A phenylalanine on a helix of the target, adenylate kinase isoenzyme 6 homolog from Ciliophora, stands out in this binding site, with side chains from both helices of a 63-residue minibinder gathered around its ring. All structures and outcomes here are computed predictions, not experimental measurements.

Target sequence: MEIRAPNILITGTPGTGKTTLARLLEDQLNETIDFPKFEVISLGALINEKHLYKNWNEQFQVPEFDEDLVCDAIEADIRRGGKIVDFHSCAFFPPDWFHYIVLLRASNTNIFDRLSERGYPEPKIQENVQCEIFQVCKDEVEDSYPKEKILERNSDTIVEMERNVEEIIELIKKTVEDNKHT

Starting binder: SELARLQAQLEPIFAQFQEDHARAGASGSDGERARLHREQEELVAQGRPLIAQFMEAIKERLQ

Predicted starting complex, target first:
């Protein structure tokens, strides 16, 4: 049997801490599991780096990413397993790519503060605050994946982030151990 | 507080948006889905000035 490490999608509104969680999971999983090794794919950065879009949105200063280009760019990595993907959108992935979907939530104040600190222009901050208020990412996840795969977690405080890391690591370790017997 | 007041004004708009989302997901009619999506767009437009006020209130909290 080929051993496939689980793939994890971390999603949610920009400003909920997706990349921070992804990096913490990568670091701590690789420190505590000898095999397999996990690797983060930050799709927002990859889309810009590899020009995985056909249009640029001048109003919000973001690429209008191309779903087929994105999927083509990471498919080989996903097939190898052990990928922690972070992205704010999830409806376009083949549904069997991810073993778990982590949906991060945060207060509107924290989203505003975090995106302001990143230097986002105000129209972009407002669009993202609006997205969290209307639960756009939550709806997309729940429309795209069965509830059994979805872990919805609040990430407003360092304590919450630490708890989220611990819980997700234990889930991943159990999945890896169970897969050794199938 | 001003943030709490604005949150309370946004809540009924969001609640209607979510109801329209659920109804559109359950509908078999393309015409009804289109109508619900247009209503959702109107709800977003209604919320926009309140969200702008919410953001200004956040800035004032930090001063």
């Amino acid at each position: 049997m080929e051993i496939r490490a689980p793939n994890i999608l971390i999603t949610g509104t920009p400003g909920t801490g997706k990349t921070t969680l992804a990096r913490l999971l990568e670091d701590q999983l690789n420190e505590t599991i000898d095999f397999p090794k996990f690797e983060v794919i930050s799709l927002g950065a990859l889309i810009n780096e590899k020009h995985l879009y056909k249009n640029w949105n001048e109003q919000f200063q973001v690429p209008e990413f191309d779903e087929d280009l994105v999927c083509d760019a990471i498919e080989a990595d996903i097939r190898r397993g052990g990928k922690i993907v972070d992205f704010h959108s999830c409806a376009f992935f083949p549904p069997d790519w991810f073993h778990y979907i982590v949906l991060l939530r945060a207060s509107n104040t924290n989203i505003f503060d975090r995106l302001s600190e990143r230097g986002y222009p105000e129209p972009k901050i407002q669009e993202n605050v609006q997205c969290e208020i209307f639960q756009v990412c939550k709806d997309e996840v729940e429309d795209s994946y069965p509830k059994e795969k979805i872990l919805e977690r609040n990430s407003d405080t360092i304590v919450e982030m630490e708890r989220n890391v611990e819980e997700i690591i234990e889930l991943i370790k159990k999945t890896v151990e169970d897969n050794k017997h199938t | 507080s001003e943030l709490a007041r604005l949150q309370a004004q946004l809540e009924p708009i969001f609640a209607q948006f979510q109801e329209d989302h659920a109804r559109a997901g359950a509908s078999g009619s393309d015409g009804e889905r289109a109508r619900l999506h247009r209503e959702q767009e109107e709800l977003v437009a209604q919320g926009r000035p309140l969200i702008a006020q919410f953001m200004e209130a956040i800035k004032e909290r930090l001063q």

That ring is the target's Phe134. Every target residue mentioned is numbered above 100, and lower numbers belong to the binder. The starting design is the first running best.

## Candidate 1: F17L

Phe17, on the binder's first helix, rests against target Phe134. One would expect the F17L variant to bind much more weakly than the running best. It cannot be placed reliably on the target, which suggests that leucine is a poor substitute for the contact between two aromatic rings.

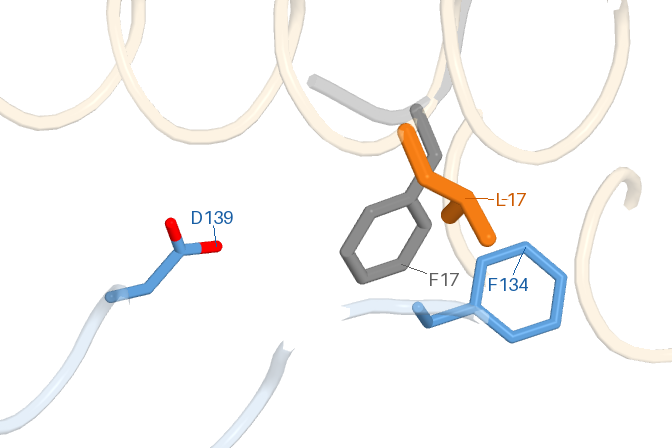
F17L laid onto the earlier design's pose, with the old side chain gray, the new one orange, and target Phe134 and Asp139 blue. Throughout, dashed lines are the polar contacts of just the one model drawn; the text follows the consensus of the predictions, so the two can differ.

## Candidate 2: H21F

His21, a turn further along, lies against target Asp139 and hydrogen-bonds to Asp143. Here's my read on H21F: probably a loss in predicted affinity. No dependable binding arrangement emerges. Phenylalanine keeps a ring but cannot donate a hydrogen bond, which likely matters beside two carboxylates.

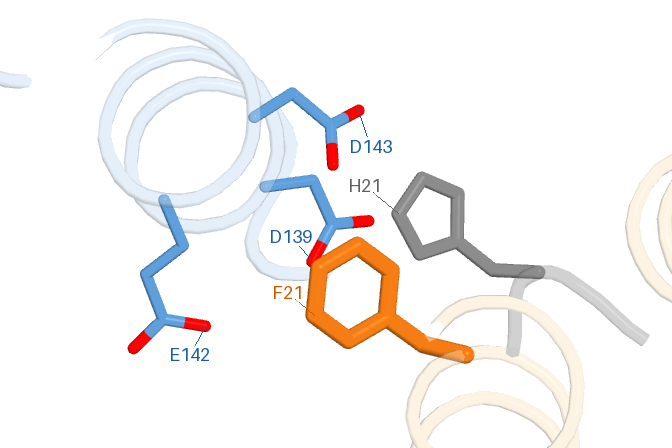
H21F with target Asp139, Glu142 and Asp143.

## Candidate 3: Q7E

Gln7, early in the first helix, only grazes target Asn108. With Q7E, the design is predicted to rank far above the running best as a binder, and the mutation is carried forward. Glu7 touches Asn108 just as lightly, so the contacts do not explain the gain.

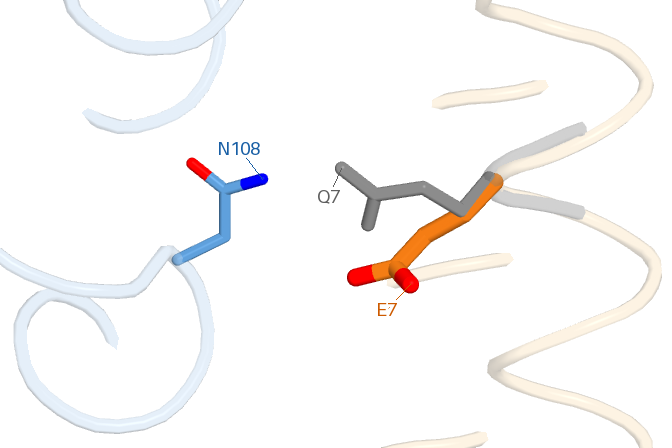
Q7E beside target Asn108.

## Candidate 4: I51R

Ile51, on the second helix, nestles among target Gln126, Gln130 and Ile133. For I51R, predicted binding is much lower. The binder has no convincing placement, plausibly because a long, charged side chain is ill suited to a spot that holds a compact, nonpolar one.

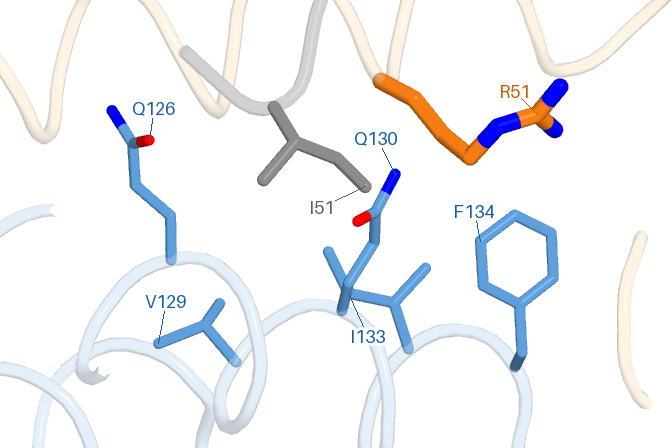
I51R among target Gln126, Val129, Gln130, Ile133 and Phe134.

## Candidate 5: L3I

Leu3, near the binder's amino terminus, brushes target Thr109. The L3I variant is expected to bind more tightly than the running best, and it takes over that role. Ile3 still only skims Thr109. Elsewhere, binder Gln18 gains a hydrogen bond to the Phe134 backbone and Phe54 meets Val129, while Phe14 leaves Ile133. The benefit may come from a small shift in how the binder sits.

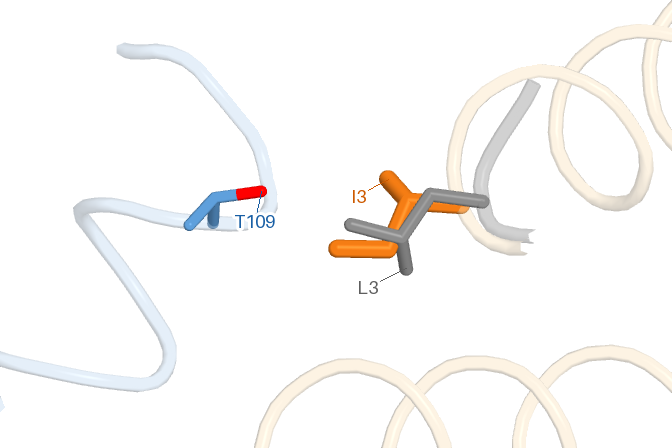
L3I beside target Thr109.

## Candidate 6: F14W

Phe14, on the first helix, now contacts target Phe134 and Gln135. My read on F14W is a probable drop in computed affinity. Trp14 keeps both partners and adds Ile133, while binder Arg48 gains a hydrogen bond to Gln130 and Val44 loses its hold on that residue. Despite the new contacts, the bulkier ring may disturb the neighboring fit.

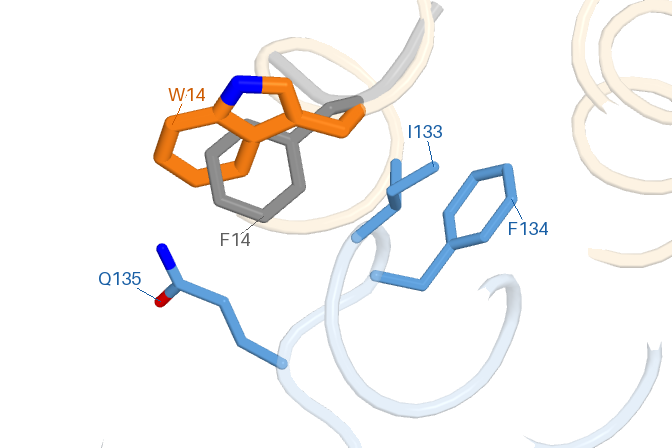
F14W with target Ile133, Phe134 and Gln135.

## Candidate 7: M55T

Met55, on the second helix, fits against target Phe112, Ile125 and Gln126. With M55T, the modelled binder ranks far below the running best. Thr55 keeps Phe112 and Gln126, even hydrogen-bonding to the latter, but misses Ile125. Binder Arg48 and Ile51 lose their contacts with Gln126, and Val44 parts from Gln130. A polar bond apparently cannot replace methionine's flexible reach.

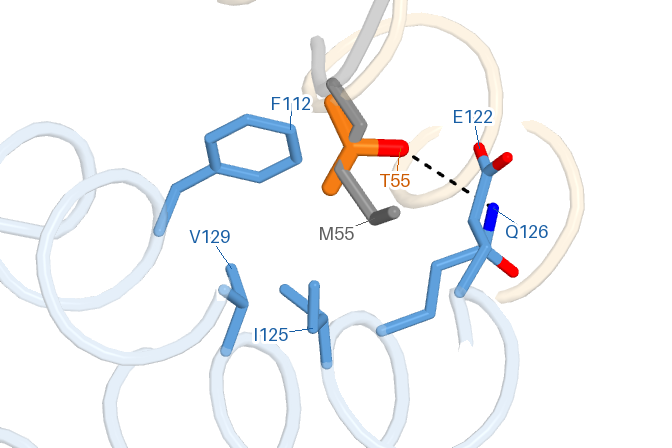
M55T among target Phe112, Glu122, Ile125, Gln126 and Val129.

## Candidate 8: M55Y

The same methionine, between target Phe112, Ile125 and Gln126, becomes tyrosine. For M55Y, computed binding is sharply lower. No trustworthy complex is predicted. A broad, rigid ring probably cannot fit where a slender chain does, so shape seems to matter along with length.

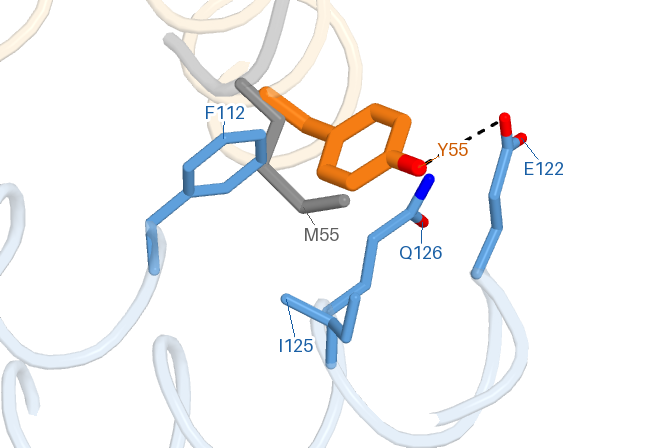
M55Y with target Phe112, Glu122, Ile125 and Gln126.

## Candidate 9: L10Y

Leu10, on the first helix, makes glancing contact with target Ile133. One would expect L10Y to bind more weakly than the running best. Tyr10 presses on Ile133 and hydrogen-bonds to Asn108, but binder Val44 comes away from Gln130. Making room for the ring may cost more than the added contacts return.

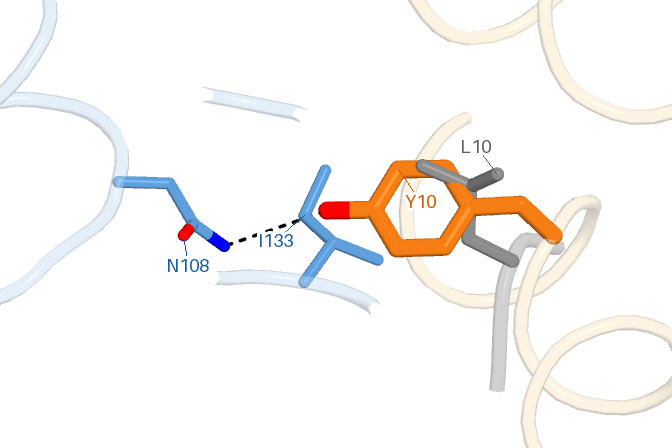
L10Y with target Asn108 and Ile133.

## Candidate 10: L43M

Leu43, on the second helix, scarcely reaches target Phe134. Here's my read on L43M: probably no real difference in predicted affinity, so leucine stays. Met43 is equally peripheral, which may be why either nonpolar side chain serves.

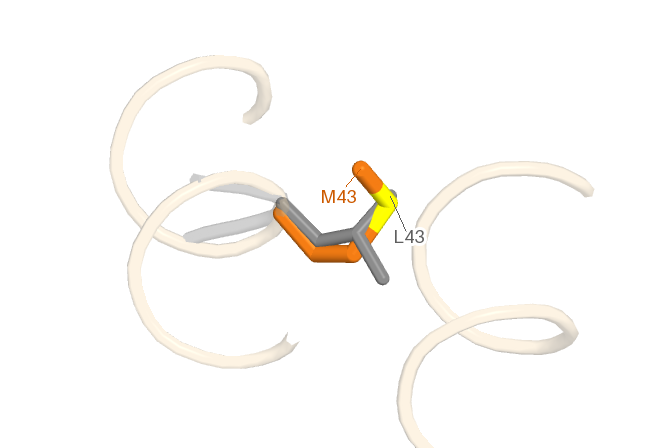
L43M, with no target residue near enough to be drawn.

## Candidate 11: I51N

Asparagine replaces Ile51, which sits against target Gln126, Gln130 and Ile133. With I51N, the design is expected to rank far below the running best as a binder. Its position on the target becomes uncertain. Since a small polar residue suffers as a long charged one does, the likely common cause is lost hydrophobic packing.

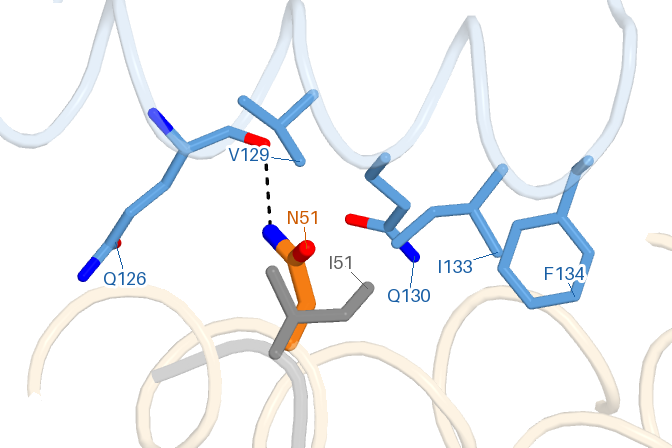
I51N among target Gln126, Val129, Gln130, Ile133 and Phe134.

## Candidate 12: M55V

Valine takes the place of Met55 against target Phe112, Ile125 and Gln126. For M55V, modelled binding is much lower. Like threonine, Val55 retains Phe112 and Gln126 but falls short of Ile125, and the same contacts of binder Val44, Arg48 and Ile51 disappear. Valine is nonpolar, so the short, branched shape looks like the shared problem.

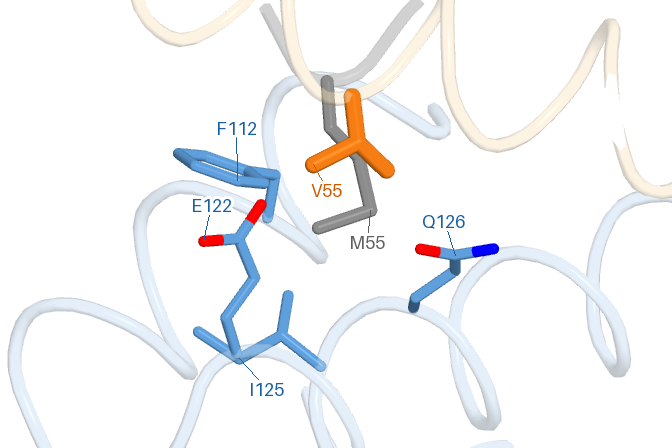
M55V with target Phe112, Glu122, Ile125 and Gln126.

## Candidate 13: R48T

Arg48, on the second helix, makes a backbone hydrogen bond with target Gln126. One would expect R48T to bind far more weakly than the running best. Thr48 lacks that bond and only brushes Gln126 and Gln130, while binder Val44 slips off Gln130. Threonine is less at home in a helix and may distort this stretch.

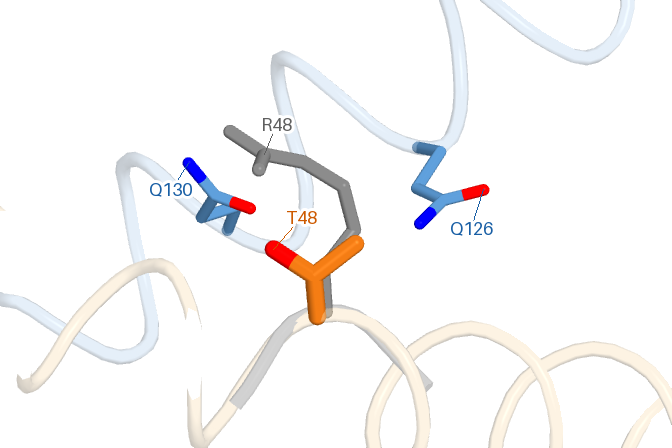
R48T beside target Gln126 and Gln130.

## Candidate 14: E7D

Glu7, carried forward from Q7E, lightly touches target Asn108. I read E7D as a large loss in predicted affinity. Asp7 has no lasting contact with the target, and binder Phe54 loses Val129. Aspartate has glutamate's charge and glutamine has its length, yet both fare much worse, so the position seems to need the two together.

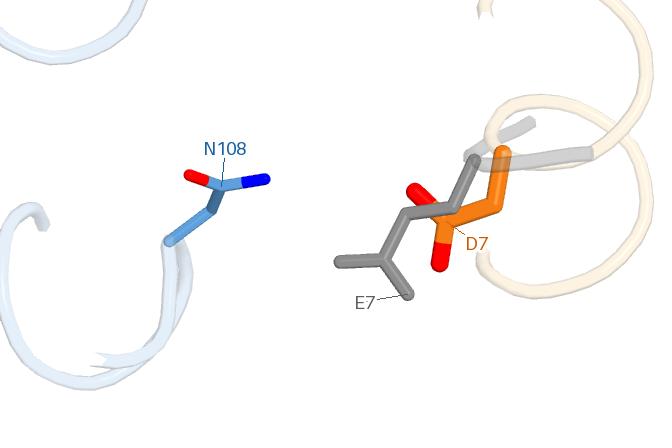
E7D with target Asn108.

## Candidate 15: F54L

Phe54, on the second helix, leans on target Asn108 and Val129. With F54L, the binder is predicted to rank above the running best, and the mutation is kept. Leu54 holds only Asn108, and binder Gln18 loses its bond to the Phe134 backbone, but Ile58 now reaches Asn108 and Arg61 meets Thr109. The smaller side chain may let the end of this helix settle closer.

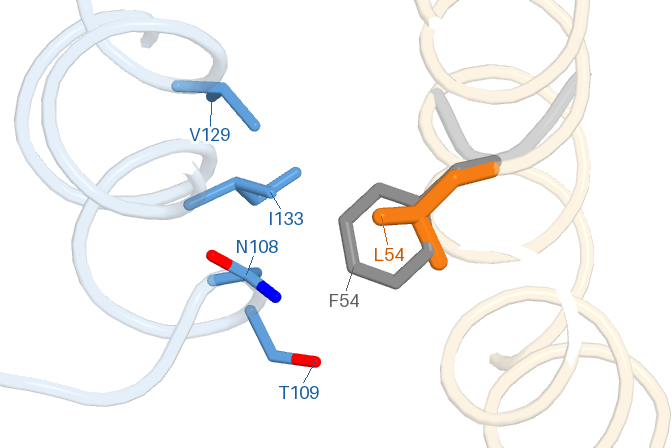
F54L among target Asn108, Thr109, Val129 and Ile133.

## What the target wants

The best design overall is L3I/Q7E/F54L, predicted to bind far better than the start.

Final binder: SEIARLEAQLEPIFAQFQEDHARAGASGSDGERARLHREQEELVAQGRPLIAQLMEAIKERLQ

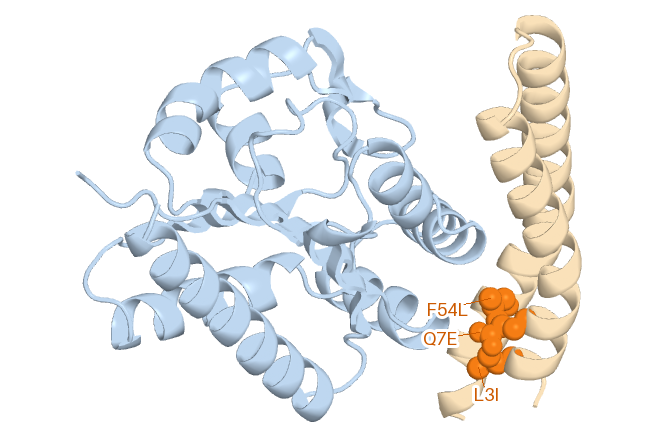
The whole final complex, with the target pale blue, the binder pale orange and the side chains changed by L3I/Q7E/F54L as orange spheres.

The predictions favor a nonpolar cradle for target Phe134, built from binder Ile13, Phe14, Phe17 and Val44, with phenylalanine preferred to tryptophan at 14 and to leucine at 17. On the second helix, they favor hydrophobic Ile51, arginine over threonine at 48, and a long, flexible Met55 that reaches target Ile125.

Polar contacts flank this core. Binder Gln18 and His21 hydrogen-bond to target Asp139 and Asp143, while Lys59 and Arg61 form salt bridges with Glu122 and Asp113. Near target Asn108 and Thr109, where binder Ile58 rests, the preferred residues are Ile3, Leu54 and Glu7, the last hydrogen-bonding to Asn108 in the final model.

The predictions argue against polar or charged residues at 51, short branched or bulky aromatic ones at 55, a nonpolar ring at 21 and a shorter acid at 7. They also disfavor larger side chains at 10 and 14, even when these add contacts.